The target is a GIY-YIG domain-containing protein from Vibrio mangrovi.

Target sequence: MEMNKFDFMVNGAEISSPSPAIYCLVSMNPRCIYIGQTNSKLGVLGRFSQHLSETSSNTFKQRIRTLFNYDEYTYDSIHGTYFSLPNRECFTSSASDYREAIEGLVQSELISIAAQKKFIVVSRVSKNRLCEQSEIKTLSQAVVEKFGKFLRCF

Starting binder: SLSLLDKATELLLENISEIKKAEKEFVKANKKDKDIKVDLEGRRDKDGKVKLKIDFKSKKGVRTLNFSKN

A model of the two together, with the target as the first chain:
């Protein structure tokens, strides 16, 4: 069945500005969340649009399709938020290892919070050694606080 | 044929410069409000035309952008 309407809401401002970020996408049907990272020049909005499309970059849809054995999946509604990382080379680098360290810690820490709201975290990255750095832990805790508050609204 | 989501994504990217400008202006006009939100709504009308509506919302008001394509 082809969708004739969608709603997509983002909590936050400056979503089109280029900056490194961690982001959270929420699907209500099924109840799933996707935690990701980006340094897109089109900002978080650019990455969100990729998730909405039918390109190979639509990783959230792919994870939902795989987890629930769907041939096709389209969102009923989707919500999003983000956390801007410091605009420094380690966070803006194409290598992405600093962003992925934060992404991985946030994914792990949000599992229990998401489960309280009956959400499944469908994104996971392998942890790397940068997860042990104090700045990475501090930033990850700030992200978890923001995304935890966001998830409690559902 | 392209889905609603694919066509809405094309509209968003084709108009990204106007969207960025509107967002910057809205944030500047509403910098005291910490709860700014952005709503995107896409729909296909009876003629198959895709419309994308973007609302920038604050406690003080709403700024709306509308785009469309066949």
């Amino acid at each position: 069945m082809e969708m004739n309407k969608f709603d997509f809401m983002v909590n936050g401002a400056e979503i089109s500005s280029p900056s490194p970020a961690i982001y959270c996408l929420v699907s209500m049907n099924p109840r799933c969340i996707y935690i990701g990272q980006t340094n897109s020049k089109l900002g978080v909005l650019g990455r969100f649009s990729q998730h909405l499309s039918e390109t190979s970059s639509n990783t959230f849809k792919q994870r939902i399709r795989t987890l629930f054995n769907y041939d096709e999946y389209t969102y009923d509604s989707i919500h999003g938020t983000y956390f801007s990382l410091p605009n420094r080379e380690c966070f803006t680098s194409s290598a992405s290892d600093y962003r992925e360290a934060i992404e991985g810690l946030v994914q792990s820490e949000l599992i229990s919070i998401a489960a309280q709201k009956k959400f499944i975290v469908v994104s996971r990255v392998s942890k790397n050694r940068l997860c042990e750095q104090s700045e990475i832990k501090t930033l990850s805790q700030a992200v978890v606080e923001k995304f935890g508050k966001f998830l409690r609204c559902f | 044929s392209l889905s609603l989501l694919d066509k809405a994504t094309e509209l968003l990217l084709e108009n990204i410069s106007e969207i960025k400008k509107a967002e910057k202006e809205f944030v500047k006009a509403n910098k005291k409000d910490k709860d700014i939100k952005v709503d995107l709504e896409g729909r296909r009308d009876k003629d198959g035309k895709v419309k994308l509506k973007i609302d920038f919302k604050s406690k003080k008001g709403v700024r709306t952008l509308n785009f469309s394509k066949n």

All structures and effects on binding here were predicted by computer rather than measured.

E23->R, applied to the starting binder, yielded a looser predicted binder. From the binder's first helix, E23 had hydrogen-bonded to the backbone of target E14, I15 and S16, and to the S16 side chain. With arginine, the binder could not be placed reliably. A carboxylate can accept hydrogen bonds from a loop's backbone amides, a job that a long, positive side chain probably could not take over.

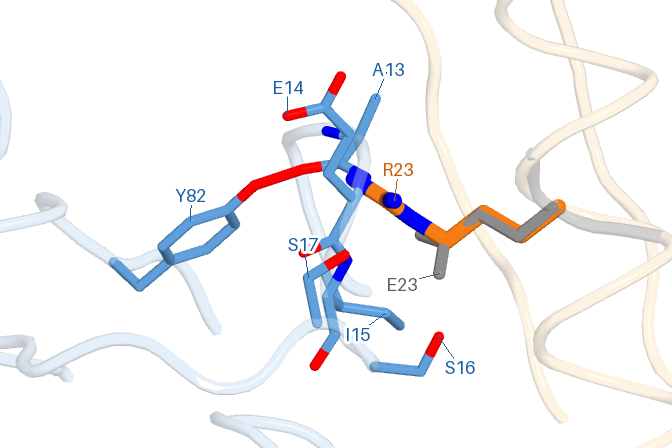
E23->R overlaid on the earlier pose beside target A13 to S17, with the old side chain gray, the new one orange and target residues blue. In every panel, a dashed line is a polar contact in that particular model; the description keeps to bonds found in a majority of the models.

The variant combining L5->R, E23->H and I36->Y was predicted to bind less strongly. In the starting binder, helix residue L5 had rested against target F6 and L52, E23 had held the loop around target S16, and loop residue I36 had made a backbone hydrogen bond to target G12. No dependable pose emerged. Losing the glutamate was a plausible cause, though the changes could not be separated.

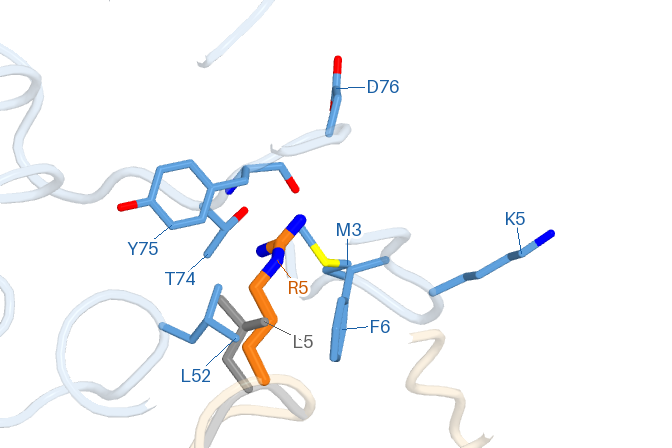
L5->R overlaid on the earlier pose, near target F6, L52 and Y75.

With R44->L adopted, the target was expected to be held more weakly. R44, on the binder's first strand, had formed a salt bridge with target E2 and paired its backbone with target N4. Leucine has no charge to offer E2, which may have mattered, but the modelled complex was too uncertain to tell.

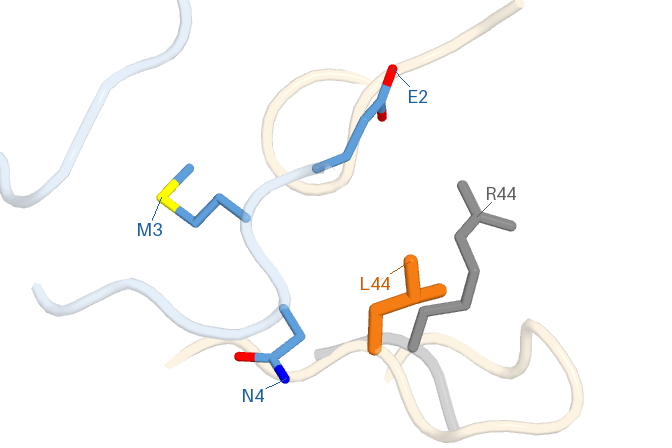
R44->L beside target E2, M3 and N4.

L5->G yielded a far tighter binder in the prediction and became the current lead. Glycine gave up the leucine's contact with target F6 and only grazed target L52 and S53. Further along the helix, binder E23 settled against target S16 as binder K20 eased off it. These contacts did not readily explain so large a gain, though removing bulk may have let the helix seat better.

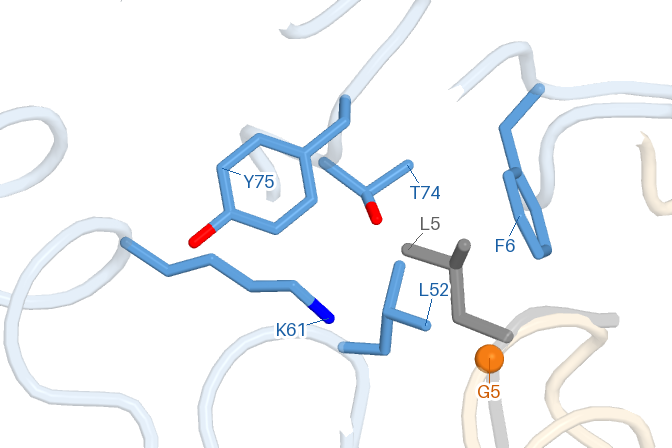
L5->G with target F6, L52, K61, T74 and Y75.

Built on that lead, the T9->Y variant probably bound less strongly, going by the model. The helix threonine had lain against target S49 and hydrogen-bonded to its backbone. Tyrosine still touched S49 and added a hydrogen bond to target Q50, but the backbone bond disappeared, as did binder E23's close fit against target S16. The short hydroxyl side chain seemed the better match.

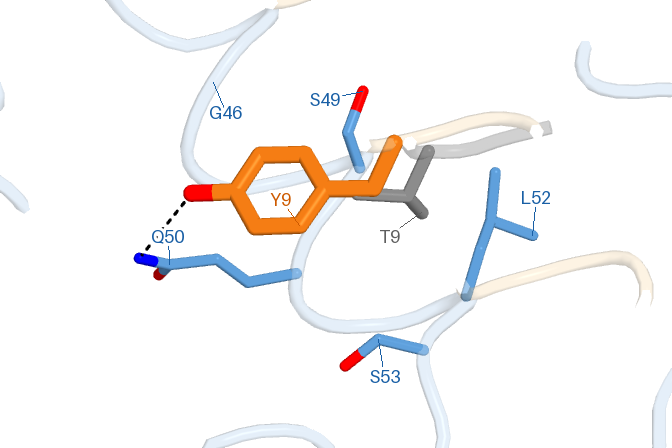
T9->Y near target G46, S49, Q50 and S53.

Adopting E23->Q meant a far weaker predicted hold on the target. The glutamate's hydrogen bonds to target E14, I15 and S16 gave way to a complex with no trustworthy arrangement. Glutamine is almost the same size but is neutral and swaps an acceptor oxygen for a donor group, suggesting that this loop needed the carboxylate itself.

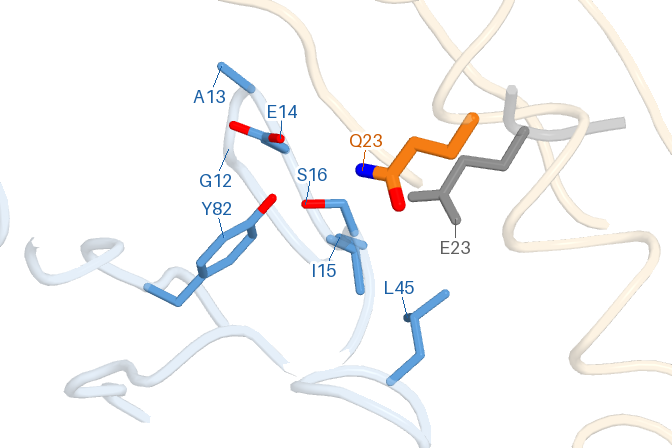
E23->Q beside the target stretch from G12 to S16.

G5->N, applied to the current lead, gave a much looser computed binder. Glycine had only brushed target L52 and S53, and with asparagine the model found no convincing placement. Since glycine had now outdone both a greasy and a polar residue, the likeliest reading was that this spot on the helix had little room for a side chain.

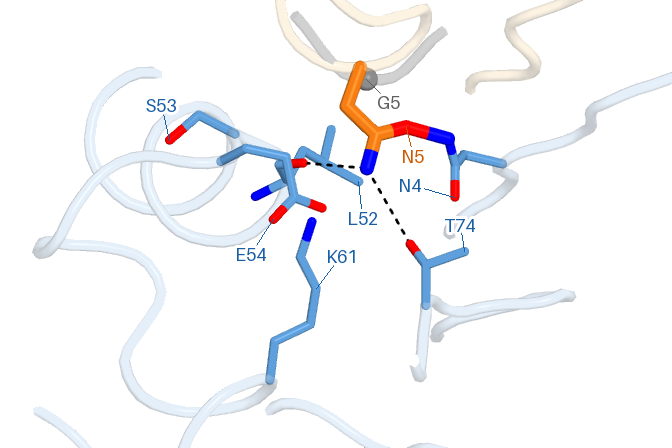
G5->N near target N4, L52, S53 and E54.

The V38->M variant was predicted to bind much less strongly. This first-strand position kept its backbone bond to target V10 and its contact with target I15, and methionine also pressed against target V10 and L45. Meanwhile, binder E23 lost its snug fit on target S16. The longer side chain touched more of the target but may have crowded the neighboring loop.

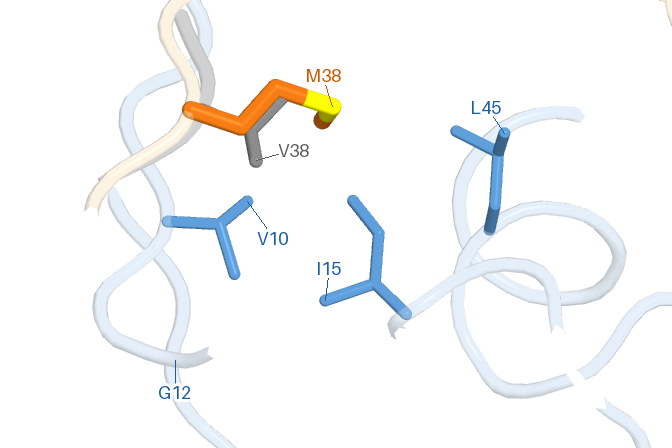
V38->M among target V10, G12, I15 and L45.

With K37->L, V38->E and G42->V adopted together, the modelled grip was far weaker. In the current lead, these first-strand residues had lain along the target's strand, K37 touching target N11 while V38 and G42 paired with the backbone of target V10 and F6. The variant docked differently, with L37 against target K146 and F150, E38 salt-bridged to K146, and V42 paired with target I78. The new contacts apparently could not replace the original strand pairing.

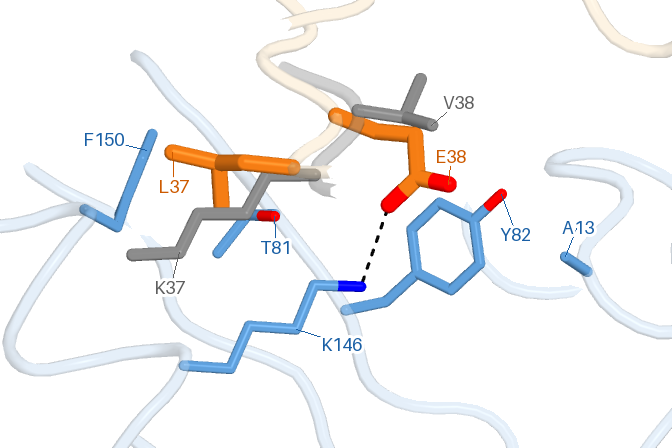
V38->E and K37->L near target T81, Y82, K146 and F150, with the old binder overlaid on the new pose.

L4->F, D6->S and L12->M, all in the first helix, yielded a far looser predicted binder. L4 had nestled against target N4, K5 and F6, D6 had hydrogen-bonded to the backbone of target E54, and L12 had touched target L45. The variant's position could not be resolved, so the cost of reshaping the hydrophobic side chains could not be told from that of losing the aspartate.

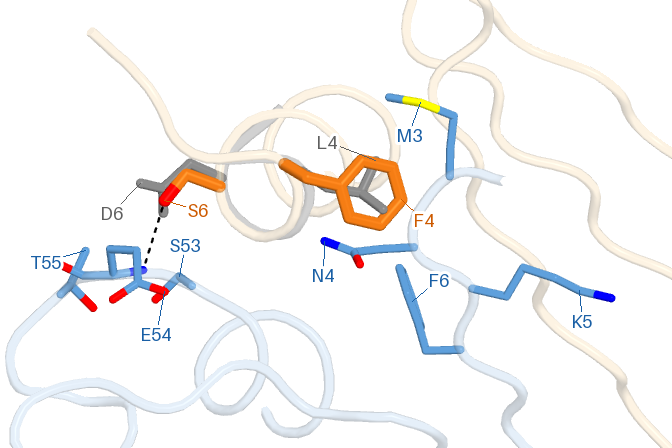
L4->F and D6->S with target M3 to F6 and S53 to T55.

The variant carrying L12->I, I16->Y and I36->P was computed to bind more strongly, and these changes joined G5 in the current lead. On the helix, I12 kept the contact with target L45, while Y16 stayed against target L42 and also reached target S16, hydrogen-bonding to its backbone. In the binder's loop, P36 preserved the contacts with target G12 and A13.

Elsewhere, binder F26 and V38 closed in on target A13, while binder K20 and E23 lost their bonds to the backbone of target S16 and E14, respectively. Tyrosine offered an appealing explanation, with a ring for the leucine and a hydroxyl for the loop, but no variant tested it alone.

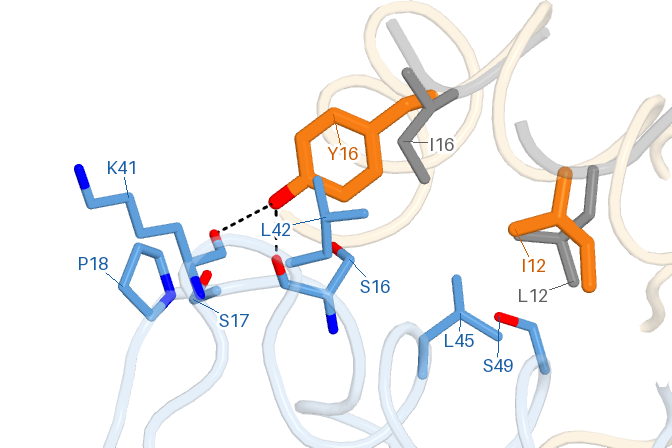
I16->Y and L12->I near target S16, P18, L42 and L45.

With E23->M in the new lead, the target was expected to be held far more weakly. E23 had been hydrogen-bonding to the backbone of target I15 and S16 and the side chains of target S16 and S17. Methionine produced no credible pose. It has the reach but not the polar tip, so filling the space was evidently not enough.

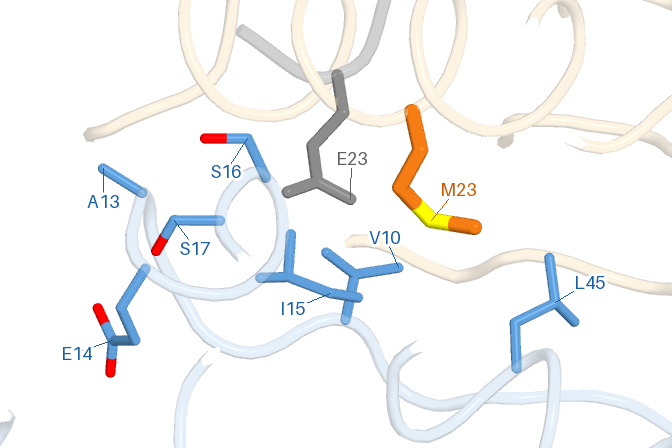
E23->M beside target A13 to S17.

K20->E, E23->A and D39->N together gave a much looser modelled binder. Helix position 20 only skimmed target S16 and P18 with either charge, and on the strand N39 kept its contact with target M9 while gaining a hydrogen bond to target D7. A23, however, lost all of the glutamate's hydrogen bonds. Given the single changes at that position, it was the main suspect.

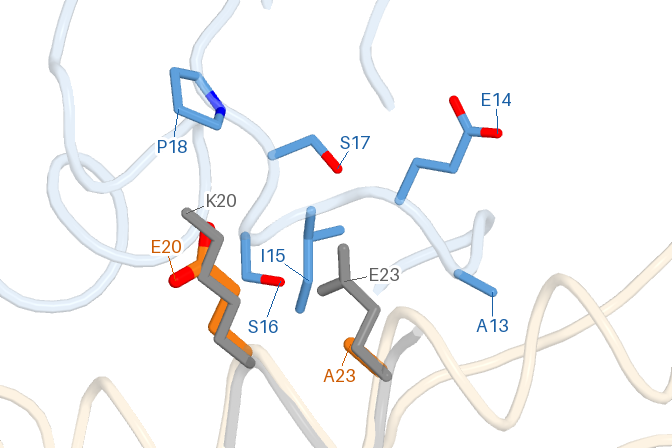
E23->A and K20->E along target A13 to P18.

The L4->Y, Y16->W and P36->M variant was predicted to bind far less strongly. Y4 still lay against target N4, K5 and F6 but lacked the backbone hydrogen bond to target E2. W16 spread onto target L45 and G46 and lost the bond to target S16, while M36 kept the proline's contacts. Binder F26 and D39 also slipped off target A13 and M9. The larger residues may have traded well-placed hydrogen bonds for less useful bulk.

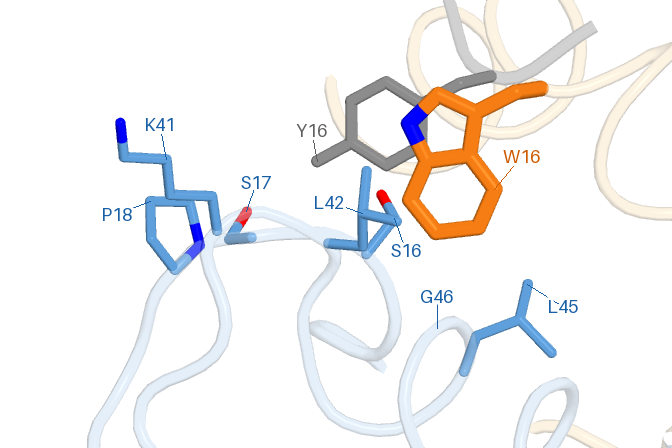
Y16->W near target S16, L42, L45 and G46.

Adopting F56->Y left the target held about equally tightly in the model, and the change was not carried forward. On the binder's second strand, F56 had scarcely reached target A13. Tyrosine made fuller contact there, but its hydroxyl found no hydrogen bond on the target, consistent with a peripheral position.

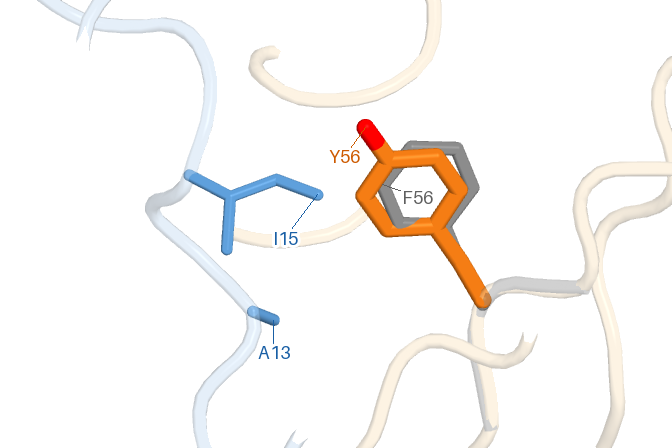
F56->Y beside target A13 and I15.

Y16->D, E23->V and E41->N, applied to the current lead, yielded a far looser predicted binder. D16 lost target S16 and hardly reached target L42, while V23 touched target I15 without any hydrogen bonds. On the strand, N41 removed a negative charge close to target D7. Any relief from that repulsion was apparently outweighed by the helix losing its hold on the target loop.

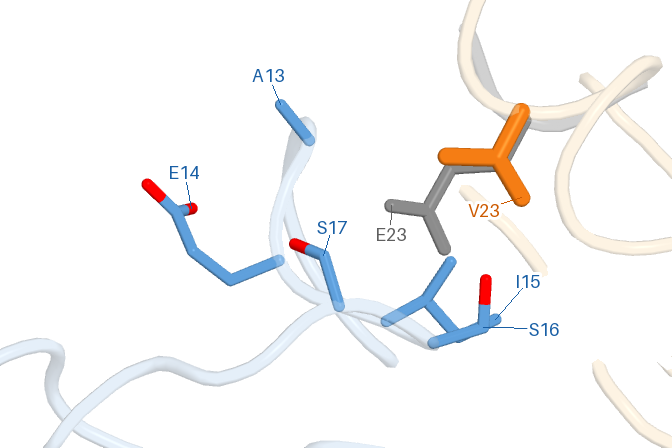
E23->V with target A13, E14, I15, S16 and S17.

The I12->T, V38->S and L40->E variant was expected to bind much less strongly. Helix residue I12 had contacted target L45, strand residue V38 had leaned on target A13 and I15, and V38 and L40 had paired with the backbone of target V10 and F8. No reliable complex was found. Polar and charged side chains probably suited this hydrophobic patch poorly, and they may also have unsettled the binder's own fold.

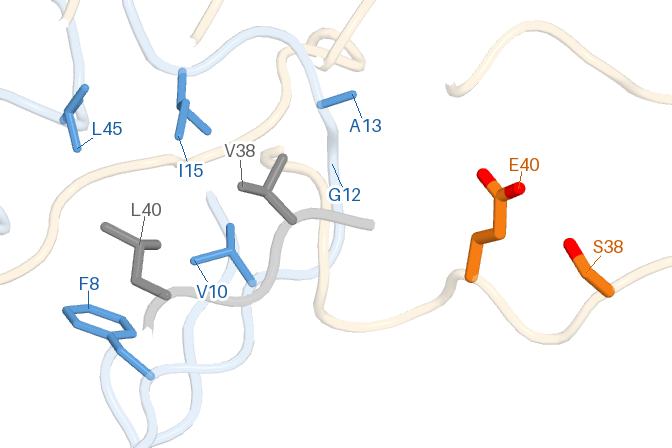
V38->S and L40->E overlaid on the earlier pose, near target F8, V10, I15 and L45.

The best design overall carried L5->G, L12->I, I16->Y and I36->P. Its interface was modelled with confidence, and it was predicted to bind far more tightly than the starting binder.

Final binder: SLSLGDKATELILENYSEIKKAEKEFVKANKKDKDPKVDLEGRRDKDGKVKLKIDFKSKKGVRTLNFSKN

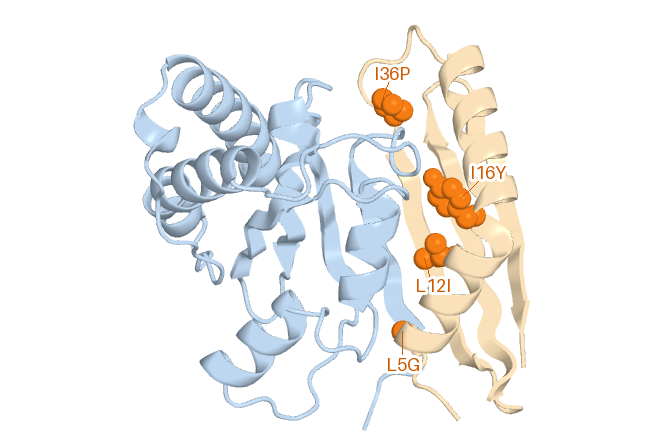
The whole final complex, with the target pale blue, the binder pale orange and the side chains that differ from the start as orange spheres.

For this target, the predictions favored a binder that laid a strand alongside the target's own, with binder positions 36, 38, 40, 42 and 44 bonding to the backbone of target G12, V10, F8, F6 and N4. On that strand, compact valine was preferred to methionine at 38, and arginine to leucine at 44. The clearest side-chain preference was glutamate at binder position 23, hydrogen-bonded to the target loop from I15 to S17. Every variant that replaced it fared worse, even with glutamine.

Along the rest of the binder's helix, the predictions favored glycine at 5 and threonine at 9, the latter bonding to target S49. With less certainty, because they were only changed in groups, they also favored leucine at 4 against target F6, aspartate at 6 by target E54, an aliphatic residue at 12 against target L45, and tyrosine at 16 spanning target L42 and S16. They argued against extra bulk at binder positions 5, 9 and 38, polar residues facing the patch around target I15 and L45, and added contact that came at the cost of hydrogen bonds to the target's backbone.